Reading a Nanobody Interface on a Viral Globin-Family Domain

The target is a globin family profile domain-containing protein from a viral metagenome, and the sequence used here may be one domain of a longer protein. Globins are compact, mostly helical proteins, many of which hold a heme group.

Target sequence: MSETDILIEFKTSLINFFDELIDQFPNEGDLIVIRIFLKDQIPIKDIMDIFLLKINKDDQHLKKMVKERNESFFLDHNIFDSLGRDRINHFKKIWRSGNLDQEDKLVIWKWVDLFIHISDKYVKAKNP

The binder is a nanobody, a single antibody domain that meets its target mainly through three loops, CDR1, CDR2 and CDR3. Its residues are numbered sequentially along the chain shown, not by an antibody scheme.

Starting binder: EVQLVESGGGLVQAGGSLRLSCVASGIDIELNVMAWYRQPPGNERDWVATIYEDQTYYADSVKGRFTVSRDNAKNTLYLQMNSLEPEDTATYYCWDFLHNIWGQGTLVTVSS

Computed backbone of the complex, before any changes:
């Protein structure tokens, strides 16, 4: 796959993830705004570059914590904090509120696994 | 520098109407995602409405009663609030997503 095809996959996957969140939390307007932003207002290469910075920080510490499903670390250092610090605090409240059961949380972890996988493909395509 | 200034808040009886304004400087609201949020006394900010291009989105609690709009020539965002209820009492904020900039807020009090 070309770099462009992989970036399209990343963008599509992010939009699908936020569409599922919006479906479950239709009154969380921040999710709608983020979806619009990702679709139409920021180059997806910039989002990928920020994502790669975060997962490779500290000898890939975030990547290891995601593999271990470390909630505390993920909530404090998650991949979405580039969208604004106020958004991290709001996500933490949703996650801890009891509105997400264990299966919902597992689905979110699997989405994060997918984003990491796509980012690995992107790095390989840049350095063949 | 981006600046957002809300106005139009006040005291209104239940069933009444108000129109809020948010004048923007330093950005072009036509090109941006703009939103209204509100903070009821002693509570956290809740989303009210979002506008982007010709698309509008509303929280369930205000759908059918509130209308978000803009006047691009005046660089001004509006929130038309009809059939106001005491539960609509809050400080209302406009918000620019791209710069993460909030206005100072305008207080709306709805008496029963």
């Amino acid at each position: 796959m070309s770099e462009t095809d992989i970036l399209i996959e990343f963008k599509t996957s992010l939009i699908n993830f936020f569409d599922e969140l919006i479906d479950q939390f239709p009154n969380e307007g921040d999710l709608i705004v983020i979806r619009i932003f990702l679709k139409d207002q920021i180059p997806i290469k910039d989002i990928m570059d920020i994502f790669l910075l975060k997962i490779n920080k500290d000898d890939q510490h975030l990547k290891k914590m995601v593999k271990e499903r470390n909630e505390s670390f993920f909530l404090d250092h998650n991949i979405f904090d580039s969208l604004g610090r106020d958004r991290i605090n709001h996500f933490k409240k949703i996650w801890r509120s009891g509105n997400l059961d264990q299966e919902d949380k597992l689905v979110i972890w699997k989405w994060v696994d997918l984003f990491i996988h796509i980012s690995d493909k992107y790095v390989k395509a840049k350095n063949p | 520098e981006v600046q957002l200034v809300e106005s139009g808040g006040g005291l209104v009886q239940a069933g009444g109407s108000l129109r809020l304004s948010c004048v923007a400087s330093g950005i072009d609201i036509e090109l941006n995602v703009m939103a209204w949020y509100r903070q009821p006394p002693g509570n956290e900010r809740d989303w009210v409405a979002t506008i982007y291009e010709d698309q509008t989105y509303y929280a369930d609690s205000v759908k059918g009663r509130f209308t978000v709009s803009r006047d691009n020539a005046k660089n001004t965002l509006y929130l038309q609030m009809n059939s106001l209820e005491p539960e609509d009492t809050a400080t209302y904020y406009c918000w620019d997503f791209l710069h993460n900039i909030w206005g100072q807020g305008t207080l709306v009090t709805v008496s029963s």

The site considered here is mostly helical. Its helices offer the target's Ile32, Val33, Ile34, Ile36, Phe37 and Leu83, an oily strip bordered by polar and charged residues: Asp30, Asp40, Gln41 and Lys93. Nearby loops add Pro26, Asn27, Arg85, Asp86 and Arg87. Every structure and every verdict below was computed; nothing was measured at the bench. The starting design was the first incumbent, and the modelling gave it no dependable placement on the target, so its contacts could not be read.

The first variant carried three mutations: Leu31 to Ile in CDR1, and Leu98 to Tyr and Asn100 to Arg in CDR3. None of the old residues had a contact that could be trusted. The variant was predicted to bind worse, and the incumbent stayed. The new side chains had no reliable placement either, so the contacts offer no reason.

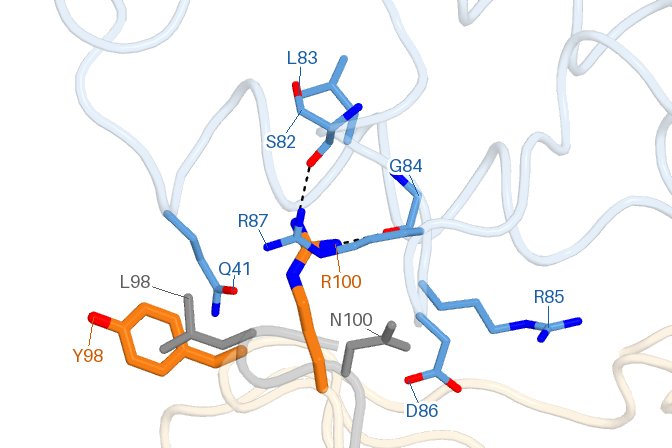
Leu98 to Tyr and Asn100 to Arg, with the old side chains gray, the new ones orange and target residues including Gln41, Arg85 and Arg87 blue. Only one of the repeated predictions is pictured each time, with dashes for its possible hydrogen bonds; a bond that most other predictions lack is treated as absent in the text.

The next variant changed CDR2 only: Thr50 to Lys, which adds a positive charge, and Tyr52 to Phe, which removes a hydroxyl but keeps the ring. Again the old contacts were unknown. Computed binding went down, and the incumbent was kept. With no trustworthy pose before or after, the cause stays open.

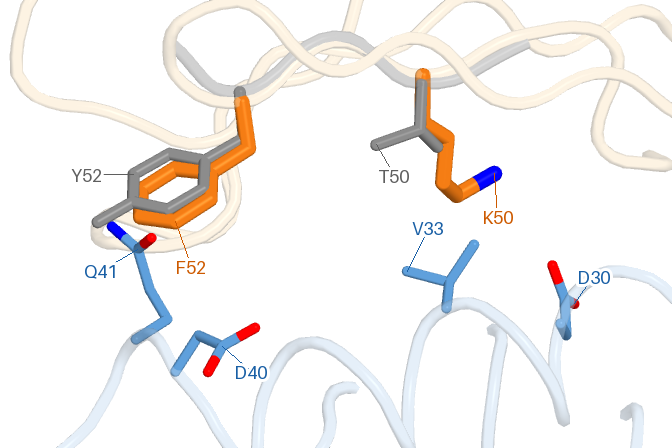
Thr50 to Lys and Tyr52 to Phe, with the old binder laid onto the new pose, near the target's Asp30, Val33, Asp40 and Gln41.

A third variant combined Tyr52 to Leu and Tyr57 to His in CDR2 with Leu98 to Ile in CDR3, still from the unplaced starting design. It scored below the incumbent in the computed ranking and was set aside. Two tyrosines were lost together, but without a firm pose their roles could not be judged.

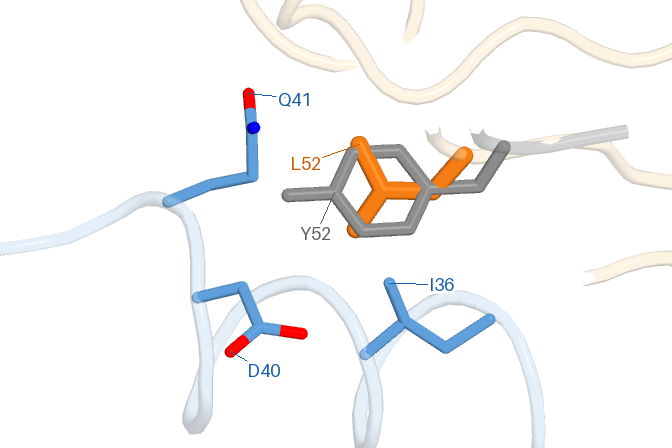
Tyr52 to Leu, near the target's Ile36, Asp40 and Gln41.

The following variant made two mutations in CDR1, Leu31 to Asn and Val33 to Ile, where the old residues had no readable contacts. A large predicted gain followed, and this variant became the incumbent. It also had a confident pose. The backbone of Asn31 hydrogen-bonded to the target's Gln41, while Ile33 packed against the target's Val33, Ile36, Phe37 and Gln41. The slightly larger, oily Ile probably suits that greasy patch, though the two mutations were not separated.

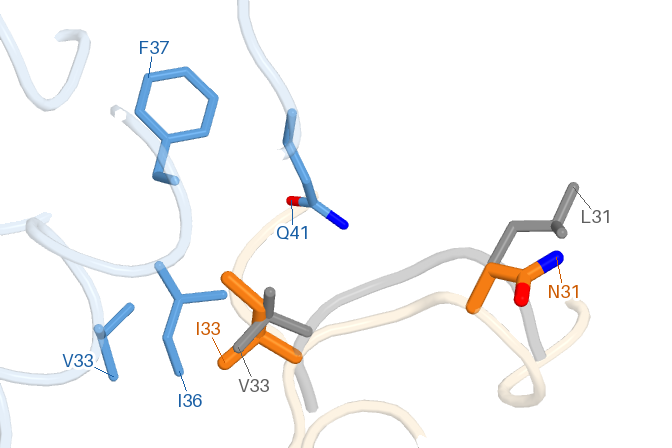
Leu31 to Asn and Val33 to Ile, near the target's Val33, Ile36, Phe37 and Gln41.

With a pose in hand, old contacts could now be named. One variant combined Ile33 to Ala, Met34 to Leu and Tyr57 to Phe. Ile33 had filled the oily patch just described, Met34 had no steady contact, and Tyr57 had lain against the target's Ile32 and Ile36. The variant was expected to hurt binding badly, and the incumbent stayed. The confident pose was gone. Ala33, with much less oily surface, is a likely contributor, but not a proven one.

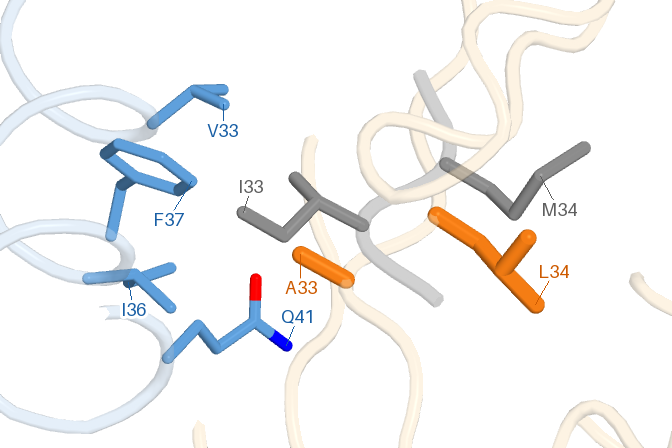
Ile33 to Ala and Met34 to Leu, near the target's Val33, Ile36, Phe37 and Gln41.

Another variant put Tyr in place of Asn31, Leu in place of Tyr57 and Tyr in place of Phe97. Asn31 had made its backbone bond to Gln41, Tyr57 had covered Ile32 and Ile36, and Phe97, in CDR3, had packed on the target's Val33, Phe37, Arg87 and Ile88. Computed binding went far down, so the incumbent was retained. No dependable pose survived, and the three mutations cannot be told apart.

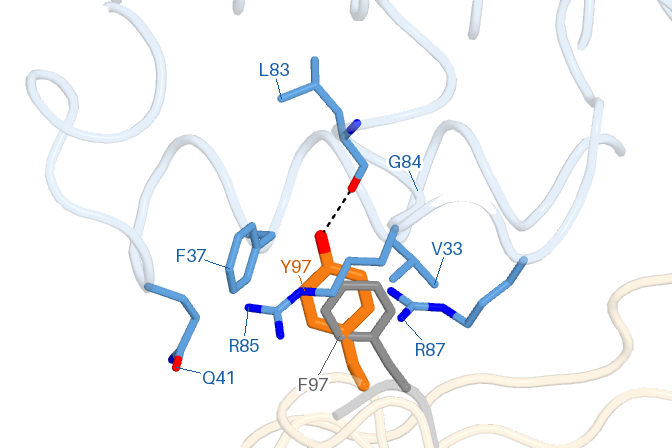
Phe97 to Tyr, near target residues including Val33, Phe37, Leu83 and Arg85.

A gentler pair came next: Tyr52 to Phe and Leu98 to Val. Tyr52 had packed on the target's Ile36, Asp40 and Gln41, and the backbone of residue 98 had bonded to the target's Arg87. Predicted binding was essentially unchanged, and the incumbent was kept. Phe52 held the same packing and Val98 the same backbone bond. The ring at 52 seems to matter more than its hydroxyl, and a backbone bond can survive a change of side chain.

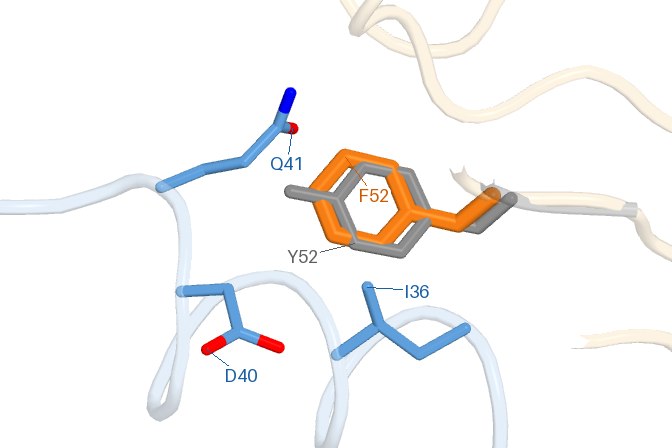
Tyr52 to Phe, near the target's Ile36, Asp40 and Gln41.

The next variant carried Ile33 to Phe, Tyr52 to Asn and Tyr57 to Arg. All three old residues had packed on the helical surface: Ile33 on Val33, Ile36, Phe37 and Gln41, Tyr52 on Ile36, Asp40 and Gln41, and Tyr57 on Ile32 and Ile36. It was predicted to bind much worse, leaving the incumbent in place. Confidence in the pose was lost. A charged Arg where Tyr had covered two isoleucines is one plausible fault among three.

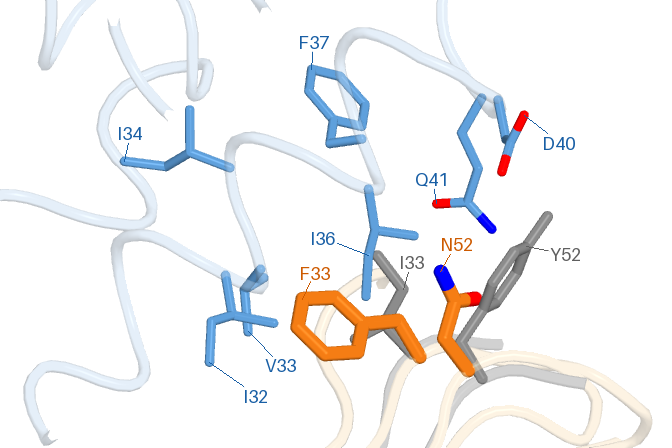
Ile33 to Phe and Tyr52 to Asn, with the variant laid onto the earlier design's pose, near target residues including Ile36, Phe37 and Asp40.

Asn31 to His, Ile33 to Ala and Tyr52 to Lys were then tried together. The old residues had supplied, in turn, the backbone bond to Gln41, the packing in the oily patch, and the aromatic cover over Ile36, Asp40 and Gln41. A large predicted loss resulted, and the incumbent stood. There was again no reliable pose. Small Ala33 and charged Lys52 both cut back oily surface, which probably counted against the variant.

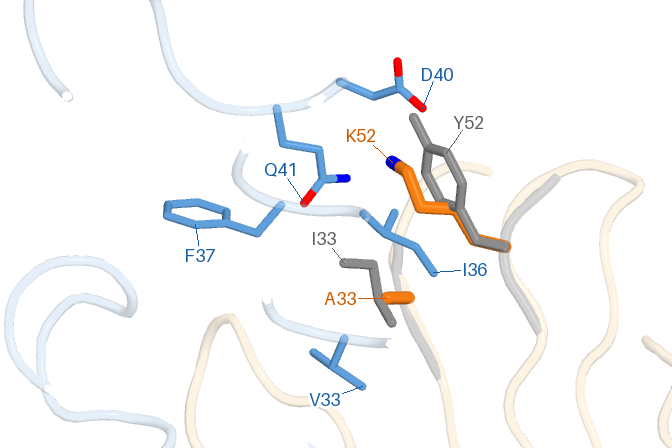
Ile33 to Ala and Tyr52 to Lys, with the variant laid onto the earlier design's pose, near the target's Val33, Ile36, Phe37, Asp40 and Gln41.

Another variant paired Ile33 to Ala and Tyr57 to Phe once more, now with Leu98 to Trp. Ile33 and Tyr57 had their packing roles, and residue 98 had its backbone bond to Arg87. The variant scored far below the incumbent in the computed ranking and was dropped. Its pose was not dependable. The shortened side chain at 33 is again a reasonable suspect, but Phe57 was present both times and Trp98 is much bulkier than Leu.

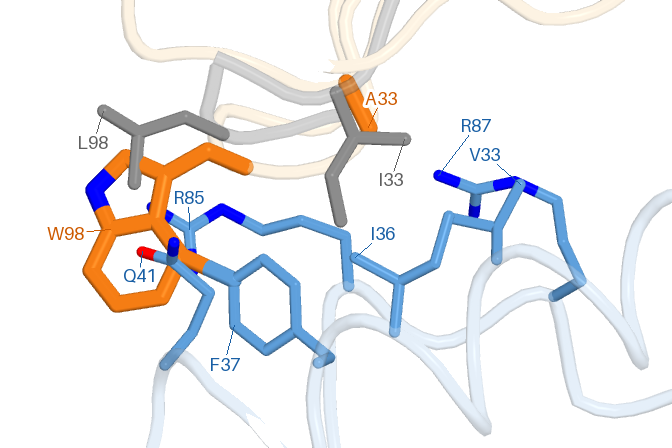
Ile33 to Ala and Leu98 to Trp, near target residues including Val33, Phe37, Arg85 and Arg87.

The next variant worked at the margins: Met34 to Leu, Glu53 to Lys and His99 to Asn. Only His99 had met the target at all, grazing Arg87. The variant was predicted to bind better and became the incumbent. Yet none of the three new residues made a steady contact, so the contacts do not explain the gain.

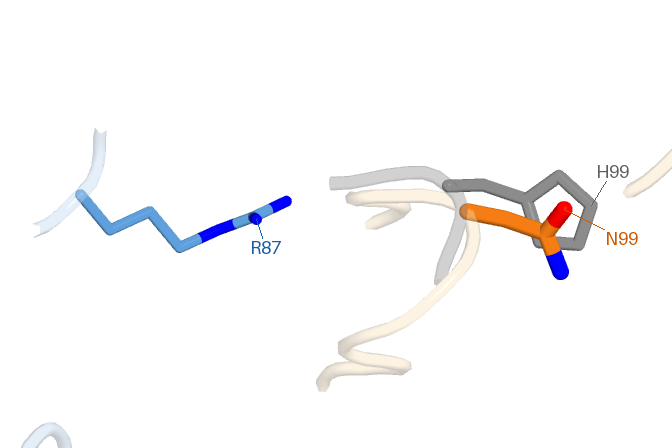
His99 to Asn, near the target's Arg87.

Three neighbours in CDR3 were then changed: Phe97 to Tyr, Leu98 to Asn, and Asn99 back to His. Phe97 had packed on Val33, Phe37 and Arg87, with a backbone bond to Arg87; Leu98 had made slight contact with Phe37 and Arg85; Asn99 had made none. Computed binding went up, and this variant took over as the incumbent. Tyr97 packed on the target's Val33, Phe37, Leu83 and Arg85, its side chain bonded to the backbone of Leu83, and its own backbone bonded to Arg85. Asn98 hydrogen-bonded to Gln41, while His99 touched nothing steadily. New polar groups at 97 and 98 likely helped, though their shares are unknown.

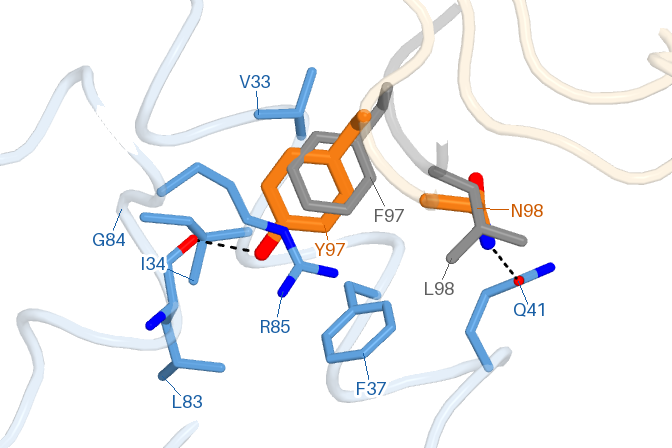
Phe97 to Tyr and Leu98 to Asn, near target residues including Val33, Gln41, Leu83 and Arg85.

A variant then reversed two of those mutations, Tyr97 to Phe and Asn98 to Leu, and added Asn31 to Leu. At stake were the contacts of Tyr97 with Leu83 and Arg85, the bond from Asn98 to Gln41, and the backbone bond from Asn31 to Gln41. The variant was expected to hurt binding, and the incumbent stayed. Leu31 kept its backbone bond. Phe97 packed on Val33, Phe37, Gly84 and Arg87, and the backbones of 97 and 98 both bonded to Arg87. Phe and Leu cannot replace the side-chain hydrogen bonds of Tyr and Asn, which probably explains part of the loss.

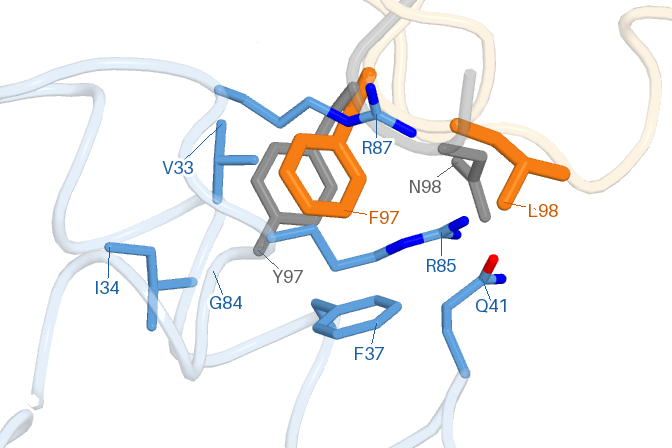
Tyr97 to Phe and Asn98 to Leu, near target residues including Val33, Phe37, Gln41 and Arg87.

Next came Thr50 to Ile, Gln55 to Glu and Asn100 to Ala. Thr50 had lightly touched Val33 and Ile36, Gln55 had come near Asp40, and Asn100 had packed on Arg85. The result was a predicted loss, and the incumbent was kept. The binder shifted on the target. Ile50 now packed on Gly29, Ala100 touched nothing, and Glu55 sat close to Asp40, where two negative charges should repel. Tyr52 gained a hydrogen bond to Asp40, but Ile33 lost its packing on Gln41, Tyr57 its packing on Ile36, and Tyr37 its hydrogen bond to Asp30.

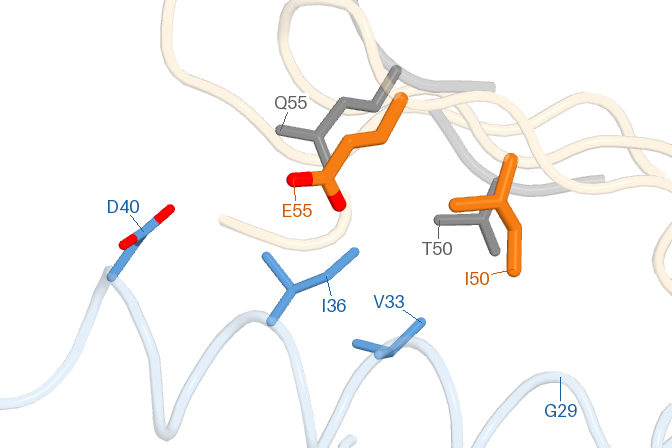
Thr50 to Ile and Gln55 to Glu, near the target's Gly29, Val33, Ile36 and Asp40.

Another variant combined Ile33 to Thr, Tyr52 to Ala and Tyr97 to His, altering the packing of all three loops on the oily strip along with the hydrogen bonds of Tyr97 to Leu83 and Arg85. It was predicted to bind far worse, and the incumbent remained. No trustworthy pose was found. Together the three replacements gave up much oily and aromatic surface, a likely cause.

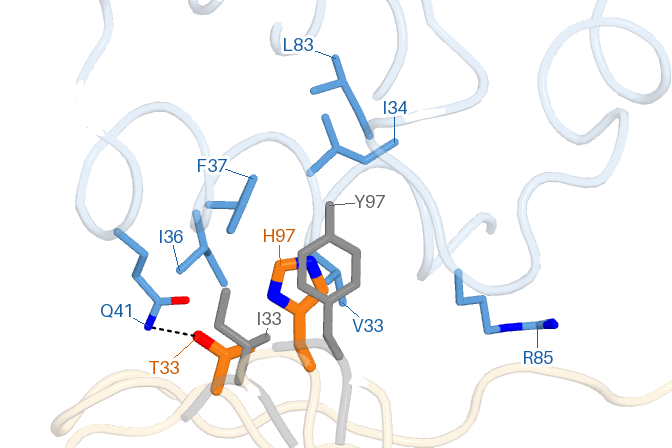
Ile33 to Thr and Tyr97 to His, near target residues including Val33, Ile36, Phe37 and Leu83.

The next variant held Ile33 to Val, Tyr57 to Gln and Tyr97 to Val. The old residues had packed on the strip, and Tyr97 had also bonded to Leu83 and Arg85. Computed binding fell sharply, so the incumbent was not replaced. This time the contacts were readable. The binder's Val33 no longer packed on the target's Val33, Gln57 reached only Ile32, and Val97 kept Val33 and Phe37 but lost both hydrogen bonds. Asn98 gained packing on Phe37, while Trp47 lost its contact with Asn27. Smaller or less oily side chains probably left the surface poorly covered.

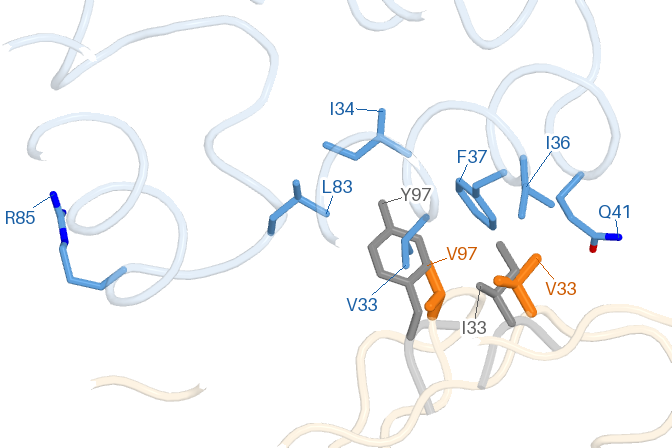
Ile33 to Val and Tyr97 to Val, near target residues including Val33, Phe37, Leu83 and Arg85.

Tyr57 to Gly, Tyr97 to Ser and Asn98 to Asp followed. The first two positions had supplied aromatic packing, with hydrogen bonds from 97, and Asn98 had bonded to Gln41. A large loss was predicted, and the incumbent held. The pose could not be trusted. Removing two aromatic rings at once is the simplest explanation, though the new charge at 98 may also have mattered.

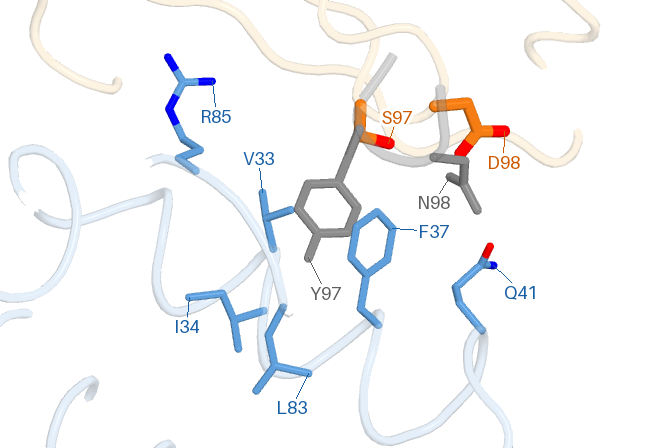
Tyr97 to Ser and Asn98 to Asp, near target residues including Val33, Phe37, Gln41 and Leu83.

One more variant paired Tyr52 to Arg with Tyr97 to Asn. Tyr52 had packed on Ile36, Asp40 and Gln41; Tyr97 had packed on Val33, Phe37, Leu83 and Arg85, with its two hydrogen bonds. The variant scored far below the incumbent in the computed ranking, and the incumbent stayed. Arg52 packed only on Ile36 and Asn97 only on Val33. Losing both rings probably cost more contact than the new polar groups returned.

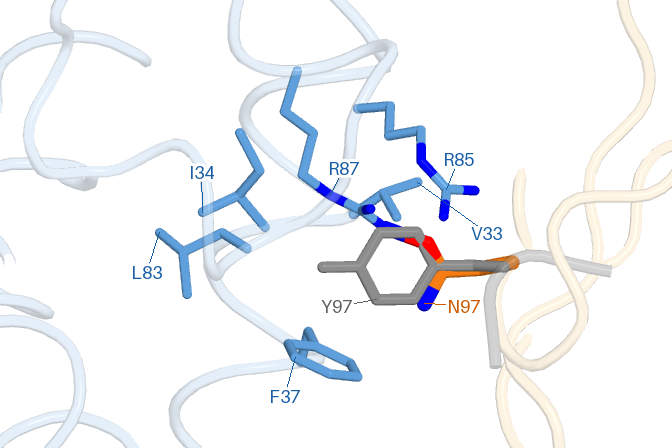
Tyr97 to Asn, near target residues including Val33, Phe37, Leu83 and Arg85.

The best design overall was therefore the variant that brought in Tyr97 and Asn98 and restored His99. It was predicted to bind far better than the starting design, with a confident modelled interface.

Final binder: EVQLVESGGGLVQAGGSLRLSCVASGIDIENNILAWYRQPPGNERDWVATIYKDQTYYADSVKGRFTVSRDNAKNTLYLQMNSLEPEDTATYYCWDYNHNIWGQGTLVTVSS

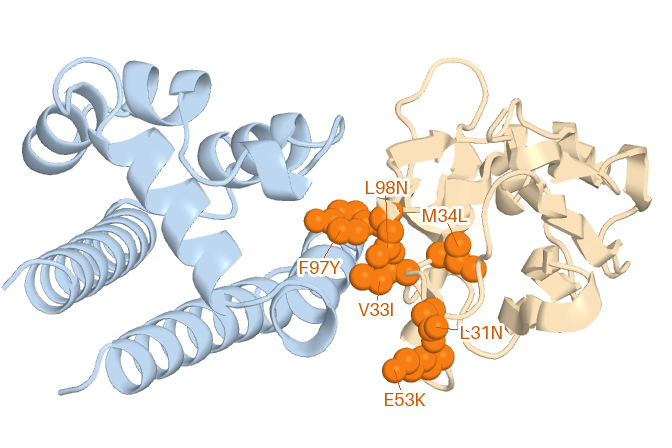
The whole final complex, with the target pale blue, the binder pale orange and the side chains that differ from the start as orange spheres.

What does this target want from a binder? The predictions favor an oily, aromatic centre with polar contacts around it. At 33, they favor Ile against the target's Val33, Ile36 and Phe37; Ala, Thr, Val and Phe there all appeared in much weaker variants, though always beside other mutations. At 52, an aromatic ring looks best: Phe matched Tyr in the placed design, while Asn, Lys, Ala and Arg came with large losses. At 57, Tyr covering Ile32 and Ile36 is the safest choice, since no replacement tried in the placed design did well, though none was tested alone.

At 97, Tyr offers both a ring and a hydrogen-bonding side chain. Phe also supported a confident pose, while His, Ser, Val and Asn came with large losses in combination. At 98, Asn can reach Gln41, whereas Trp and Asp appeared only in much weaker variants. Position 31 contributes through its backbone, and Leu kept that bond, so the side chain there is less clearly decisive.

Residues that were never mutated also support the final model: Tyr37 and Trp102 hydrogen-bond to Asp30 and Asp86, Glu44 forms a salt bridge with Lys93, Asp60 bonds to Asn27, and Trp47 and Trp95 add packing. The predictions favor keeping these, keeping acidic side chains such as Glu55 away from Asp40, and not trading the central oily and aromatic residues for small or charged ones.